# A nanobody against a Rap1a immunity protein domain

The target is a Rap1a immunity protein domain-containing protein.

Target sequence: MRAWTILASLLLTTAPTIAASPTAAQKTEFHTVCMGIADNETLCSCKADAAMTLIDESFMAMVIGAMKGASVPKETYVAYNTYVAKSNQICKPDY

Starting nanobody, numbered sequentially rather than by an antibody scheme: QVQLQESGGGLVQPGGSLRLSCAASGFTFSNYSMSWVRQAPGEGREWVSDITLKGRITFYADSVKGRFTIARDNVKNTLYLLMDSLKSDDTAVYYCARGDPVFPMLSVELADHWGQGTQVTVSS

Here is the predicted structure of the unmutated complex.
Amino acid sequence: MRAWTILASLLLTTAPTIAASPTAAQKTEFHTVCMGIADNETLCSCKADAAMTLIDESFMAMVIGAMKGASVPKETYVAYNTYVAKSNQICKPDY
Amino acid sequence: QVQLQESGGGLVQPGGSLRLSCAASGFTFSNYSMSWVRQAPGEGREWVSDITLKGRITFYADSVKGRFTIARDNVKNTLYLLMDSLKSDDTAVYYCARGDPVFPMLSVELADHWGQGTQVTVSS
């Protein structure tokens, strides 16, 4: 009698990756960098809150980098422009 | 009424330098980031550079990095583009554009106001 050994391969199904929300630390850093640029608490609080609902954790890291002067990959420009437009519709600059 | 008026363009040889100016009026200049955009003959508009409200952070297209310098004077309400090591590919009409208070534009779609433009021609 040979026992049939079923090798249970752990199939790592590529589940759809759920994009993580930005972290509380990222929201705080976003606000701090925004305040250094604009010095406007109302605007920076609104834009930080909007970012928490509009973009995911990895995109938030790129946005914070861009606000600090880091390069933005050209392949992300369409998504970046879409985000900025939505953020400005929610948080219109008050002058 | 928002007004942006570019000046300082001209004919220059390759390797030469120019300084563009943009006079701003009709709005609080220091509350806006500002940009330079260019349009070569028969081409769409190409974003060139951004500068933040206080002038602390600058951004450049890869095609101009290390050769162009954006600056602003918030007392004189004037935006500048210092262009060094000019190449024939830099031949274009250059526009200043009003941007966003917080985010770099990085493209032309987000500008809400444009100047009339100034011609830069780089030819041997």

All structures and binding outcomes described here are computed predictions, not measurements.

## The contacts around target P93 and Y95

The first variant, P101N in the nanobody's CDR3, is expected to leave affinity about the same as that of the starting design, which is the initial reference. Proline rests against target L43 and P93. Asparagine keeps only L43, while binder F103 picks up target S87. The ring seems dispensable here, but the mutation is not retained.

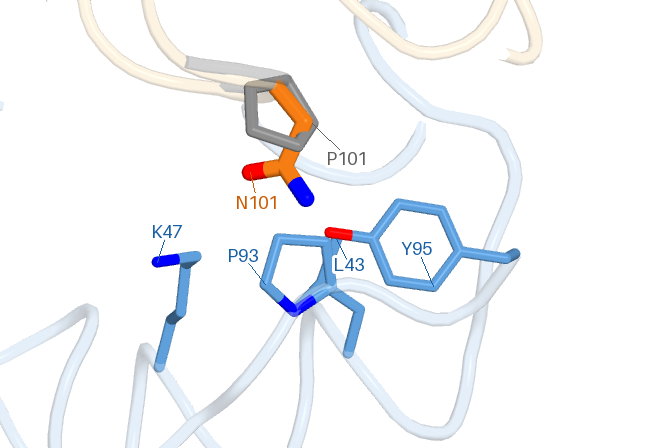
P101N beside target L43 and P93, with the old side chain in gray, the new one in orange and target residues in blue. In every panel, a dashed line is a polar contact in that particular model; some don't hold up in repeat predictions, and the text doesn't count them.

N31Y, in CDR1, makes no appreciable difference to predicted affinity. Asparagine and tyrosine both lie against target Y95, and binder L53 gains a contact with target I37. The aromatic ring finds no additional partner, and the reference stands.

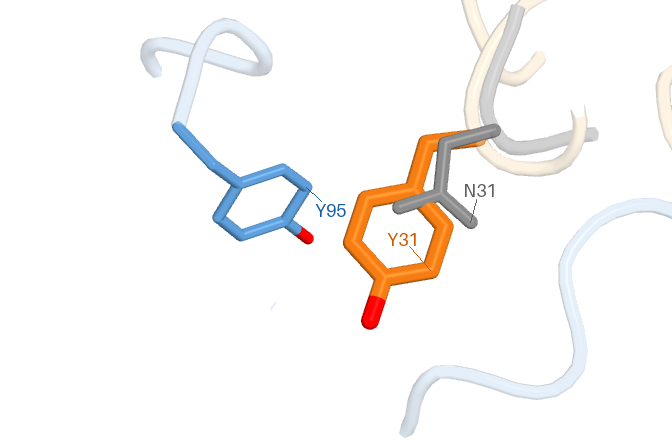
N31Y next to target Y95.

## CDR3 and the target's helices

Combining F59E, V102W, F103N and M105V is expected to reduce affinity sharply. In the reference, binder V102 and F103 sit among largely nonpolar helical residues, including target F30, C34, M67 and V84. Binder F59 meets target G69, and M105 is peripheral. The variant cannot be placed reliably on the target. Crowding at 102 and a polar amide at 103 are plausible causes, though neither is tested alone.

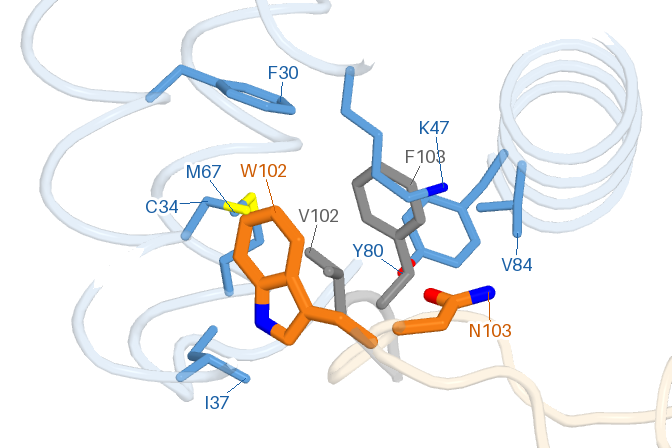
V102W and F103N, overlaid on the reference pose, among target F30, C34, M67 and V84.

K54R, P101E, V102L and S107N together are expected to enhance affinity. In CDR2, R54 hydrogen-bonds to the backbone of target G36 and I37, which lysine only grazes. Leucine at 102, longer than valine, gives up target L43 but reaches F30 and I37 while keeping C34, K47 and M67. Binder N107 preserves serine's hydrogen bond to target N81 and adds packing on Y77, whereas binder E101 makes only glancing contact. Fuller nonpolar packing and new backbone bonds may both contribute. All four mutations enter the new reference.

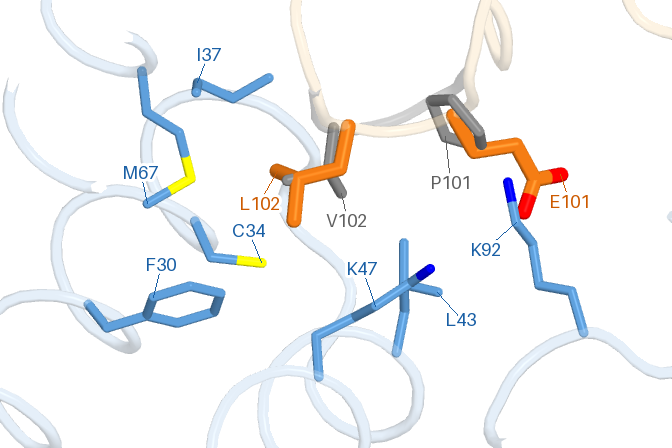
V102L and P101E with target F30, C34, I37, L43 and M67.

With N107P, affinity is expected to fall. Asparagine's packing on target Y77 and its hydrogen bond to N81 both disappear, and binder L110 loses target Y80. Proline has no hydrogen-bond donor and restricts the backbone, so it probably cannot supply the polar link that both serine and asparagine make.

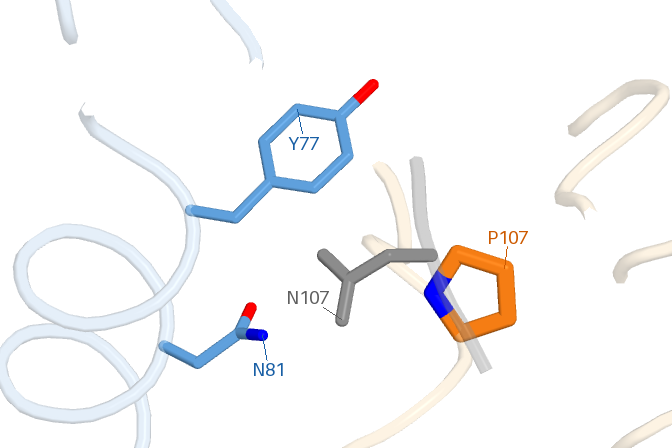
N107P near target Y77 and N81.

A variant carrying L53S, L106G, N107P and L110E is expected to lose a great deal of affinity. In the reference, the leucines cover target A38 (from 53), V72, Y77 and Y80 (from 106), and Y80, N81 and V84 (from 110). None of their replacements holds a stable contact. Binder P107 touches target Y77 but lacks the bond to N81. Removing so much nonpolar surface likely adds to the cost of the proline.

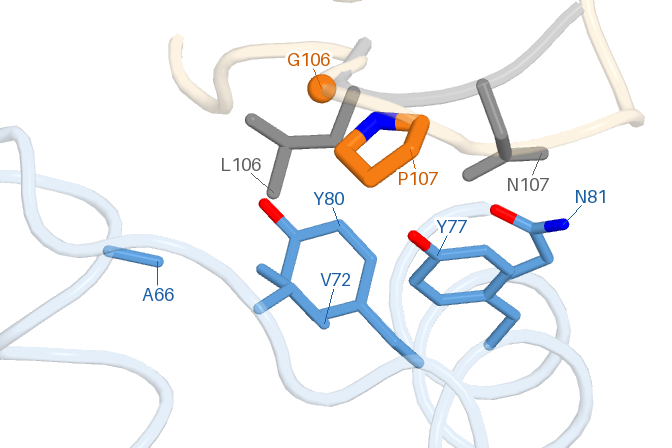
L106G and N107P facing target V72, Y77, Y80 and N81.

For F59L, G99W, L102H and L106V, the prediction is a large reduction in affinity. No dependable binding geometry emerges. Histidine brings a polar ring to where leucine meets target F30, C34 and M67, and tryptophan adds bulk at a glycine with no lasting target contact. Either could unsettle CDR3, but the four effects cannot be separated.

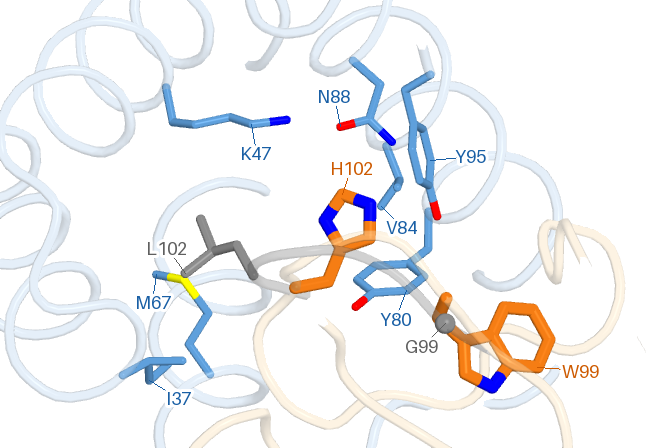
L102H and G99W, superimposed on the reference pose, with target I37, M67, V84 and N88.

On its own, D100S is expected to reduce affinity. Aspartate hydrogen-bonds to target N88, which the shorter serine only brushes, and binder F103 trades target V63 for S87. Serine appears to surrender an interaction without offering one of its own.

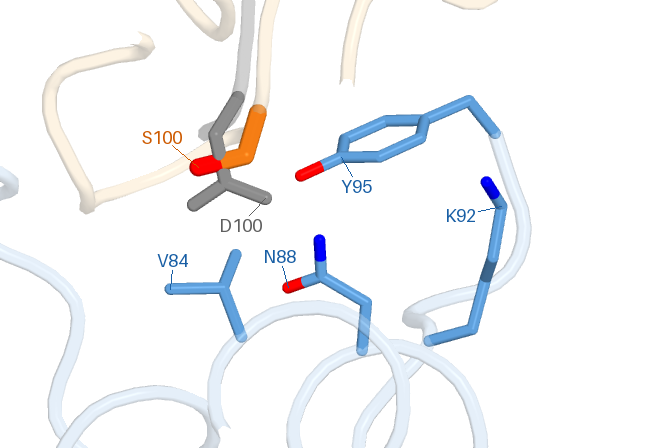
D100S beside target V84 and N88.

Pairing E101I with F103W lowers predicted affinity substantially. Binder E101 is marginal in the reference, whereas F103 nestles among target F30, V63, M67, Y83 and V84. The variant has no trustworthy pose to inspect, but a reasonable inference is that a site fitted to a phenyl ring has too little room for an indole.

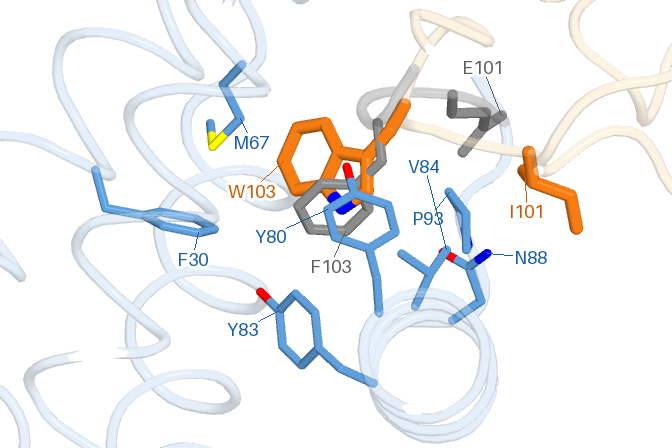
F103W and E101I with target F30, M67, Y83, V84 and P93.

L106V, now made alone, is expected to weaken binding. Valine retains packing on target V72 and Y80 and the backbone hydrogen bond to Y77, but no longer packs against that tyrosine. Since both side chains are hydrophobic, the difference probably lies in leucine's longer reach or its shape.

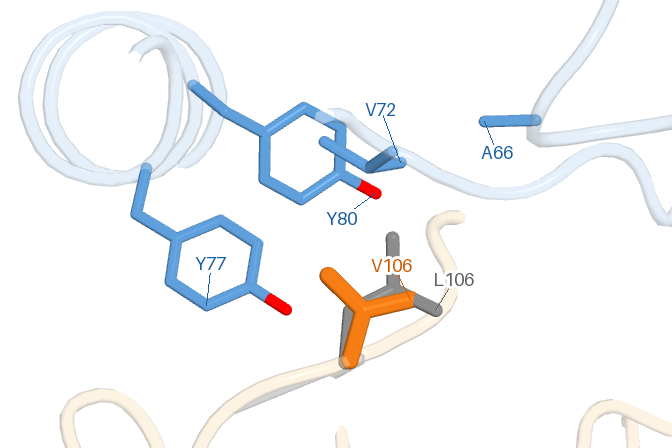
L106V against target V72, Y77 and Y80.

The mutation D100P is expected to enhance affinity. The hydrogen bond to target N88 gives way to packing on V84. CDR2 also gains contacts, with binder L53 and I57 meeting target I37 and binder R54 meeting target A38. Read alongside D100S, this suggests that the hydrogen bond can be spared when something replaces it: proline offers nonpolar surface and may hold the loop in a useful shape. This variant becomes the reference.

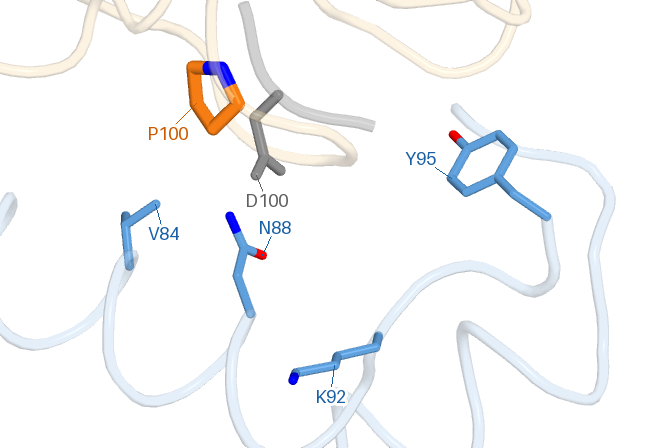
D100P beside target V84 and N88.

E101P with L110D is expected to reduce affinity greatly. In the current reference, binder E101 lies against target L43 and P93, and binder L110 against target Y80, N81 and V84. The variant's placement is uncertain. Proline is tolerated at 101 in the starting design, which casts suspicion on the short, charged aspartate, although consecutive prolines at 100 and 101 could also distort the loop.

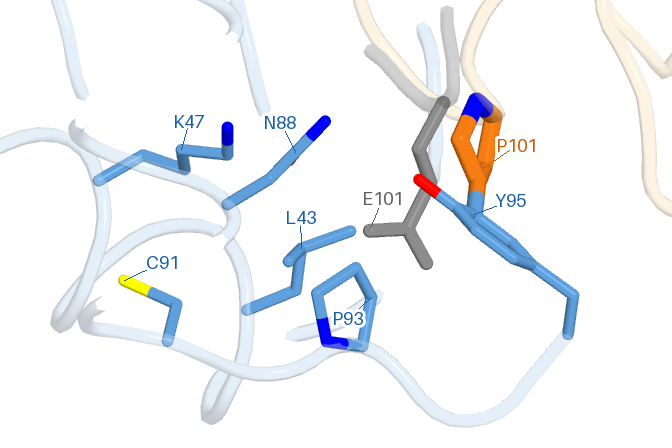
E101P near target L43, P93 and Y95.

Predicted affinity drops steeply with R56Q, F103W, P104L and L110H. These mutations alter the binder's contact with target G36 at 56, the enclosed phenyl ring at 103, the proline whose backbone bonds to target Y80, and the helix-facing leucine at 110. No convincing complex is obtained. An oversized tryptophan is again a candidate, but again it has company.

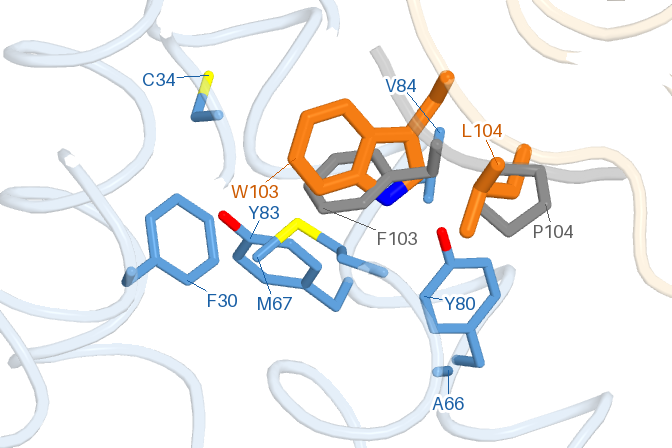
F103W and P104L among target F30, A66, M67, Y80 and Y83.

## CDR2 and the surfaces near target I37 and M67

Together, I57T and F59V are expected to enhance affinity. Isoleucine at 57 touches target I37 and K68. Threonine keeps K68, packs against M67 and hydrogen-bonds to the M67 backbone. That target residue lies near the end of a helix, where carbonyl groups are often available to a hydroxyl. Valine at 59 keeps target G69 but releases A66.

Elsewhere, binder T52 and R56 gain packing on target I37, while binder Y32 loses target Y95 and binder E101 loses target L43. The threonine hydrogen bond is an attractive explanation, though the two mutations share the credit. Both are carried into the reference.

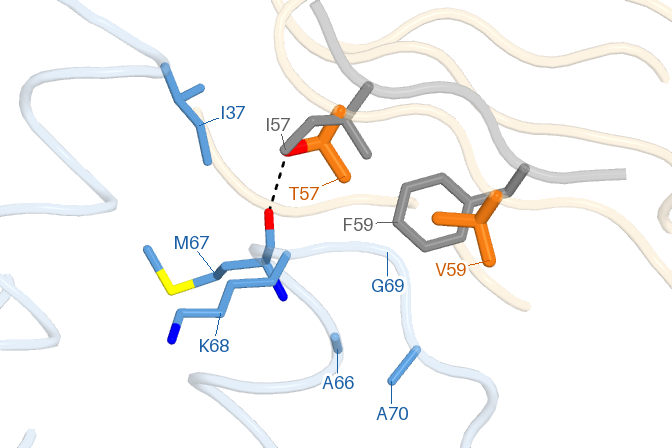
I57T and F59V alongside target A66, M67, K68 and G69.

The set L53R, R54S, T57V and L110Q is expected to reduce affinity markedly. Binder R53 still lies on target I37 and A38. Binder S54 bonds to the backbone of target I37 instead of G36 and loses arginine's packing on A38 and D39. Valine at 57 resembles threonine in shape and still packs, but has no hydroxyl for the target M67 backbone. Binder Q110 loses target V84. Several modest losses may be adding up.

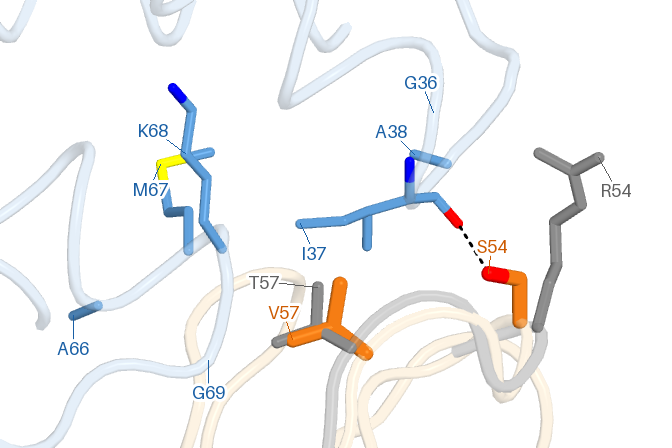
T57V and R54S with target G36, I37, M67 and K68.

V59F combined with L106R brings a large expected loss of affinity. The nanobody finds no well-defined position on the target. Phenylalanine at 59 is present in earlier references, so arginine is the likelier cause, placing a charge where leucine lies against target V72 and Y80. The reversion may contribute as well.

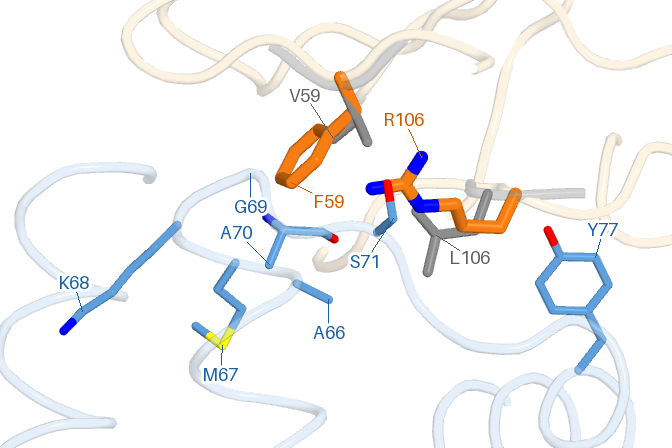
L106R and V59F, laid over the reference pose, near target A66, G69 and Y77.

The single mutation L53H is expected to reduce affinity severely. Leucine covers target I37 and A38, and with histidine no reliable complex is modelled. This small nonpolar patch may prefer an aliphatic chain, which even arginine partly supplies, to a rigid polar ring. The local contacts alone do not explain so large an effect.

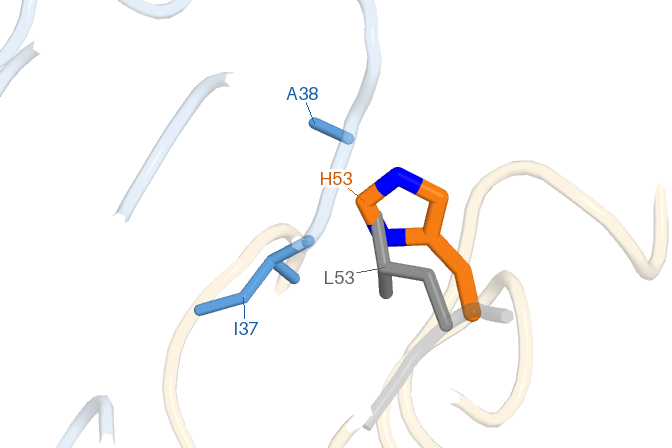
L53H next to target I37 and A38.

With T52I, R54Y, T57Q and P104I, much weaker binding is predicted. The mutations replace the side chains that bond to the backbone of target G36 and M67, enlarge a residue touching target I37, and remove a CDR3 proline. The resulting pose is too uncertain to interpret, so lost hydrogen bonds and altered loop shape remain conjectures.

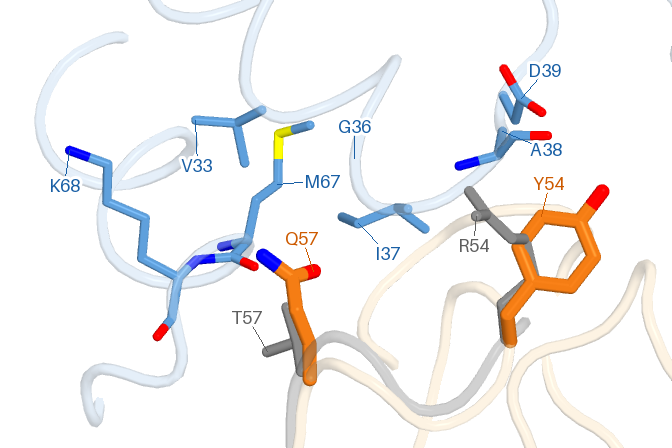
R54Y and T57Q, placed on the reference pose, with target G36, I37, D39 and M67.

## The interface as a whole

The best design overall is the reference established by I57T and F59V. It carries K54R, I57T, F59V, D100P, P101E, V102L and S107N, and its predicted affinity is far higher than that of the starting nanobody.

Final sequence: QVQLQESGGGLVQPGGSLRLSCAASGFTFSNYSMSWVRQAPGEGREWVSDITLRGRTTVYADSVKGRFTIARDNVKNTLYLLMDSLKSDDTAVYYCARGPELFPMLNVELADHWGQGTQVTVSS

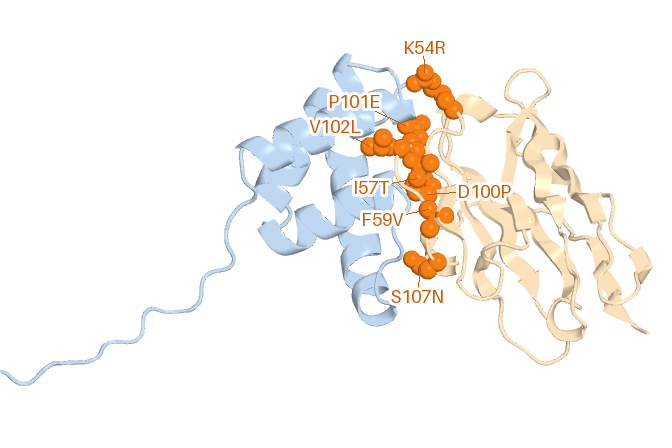
The final complex, with the target in pale blue, the binder in pale orange and side chains that differ from the start as orange spheres.

The predictions favor a binder that lays a mostly nonpolar CDR3 across the target's helices. At its center are leucine at 102, against target C34, I37, K47 and M67, and phenylalanine at 103, against target F30, M67, Y83 and V84. Prolines suit 100 and 104, and leucines at 106 and 110 cover the surface around target Y80. Position 107 is best served by a hydrogen-bonding partner for target N81.

In CDR2, the favored arrangement is leucine at 53 on target I37 and A38, with arginine at 54 and threonine at 57 bonding to the target backbone, and valine at 59 beside target G69. Binder positions 31 and 101 appear more permissive.

Single mutations argue against histidine at 53, serine at 100, valine at 106 and proline at 107. Combined variants argue, less directly, against tryptophan or polar residues at 102 and 103, and against charge at 106 and 110. Overall, modelled affinity is highest with closely fitted hydrophobic side chains, bordered by polar groups that can reach a hydrogen-bonding partner.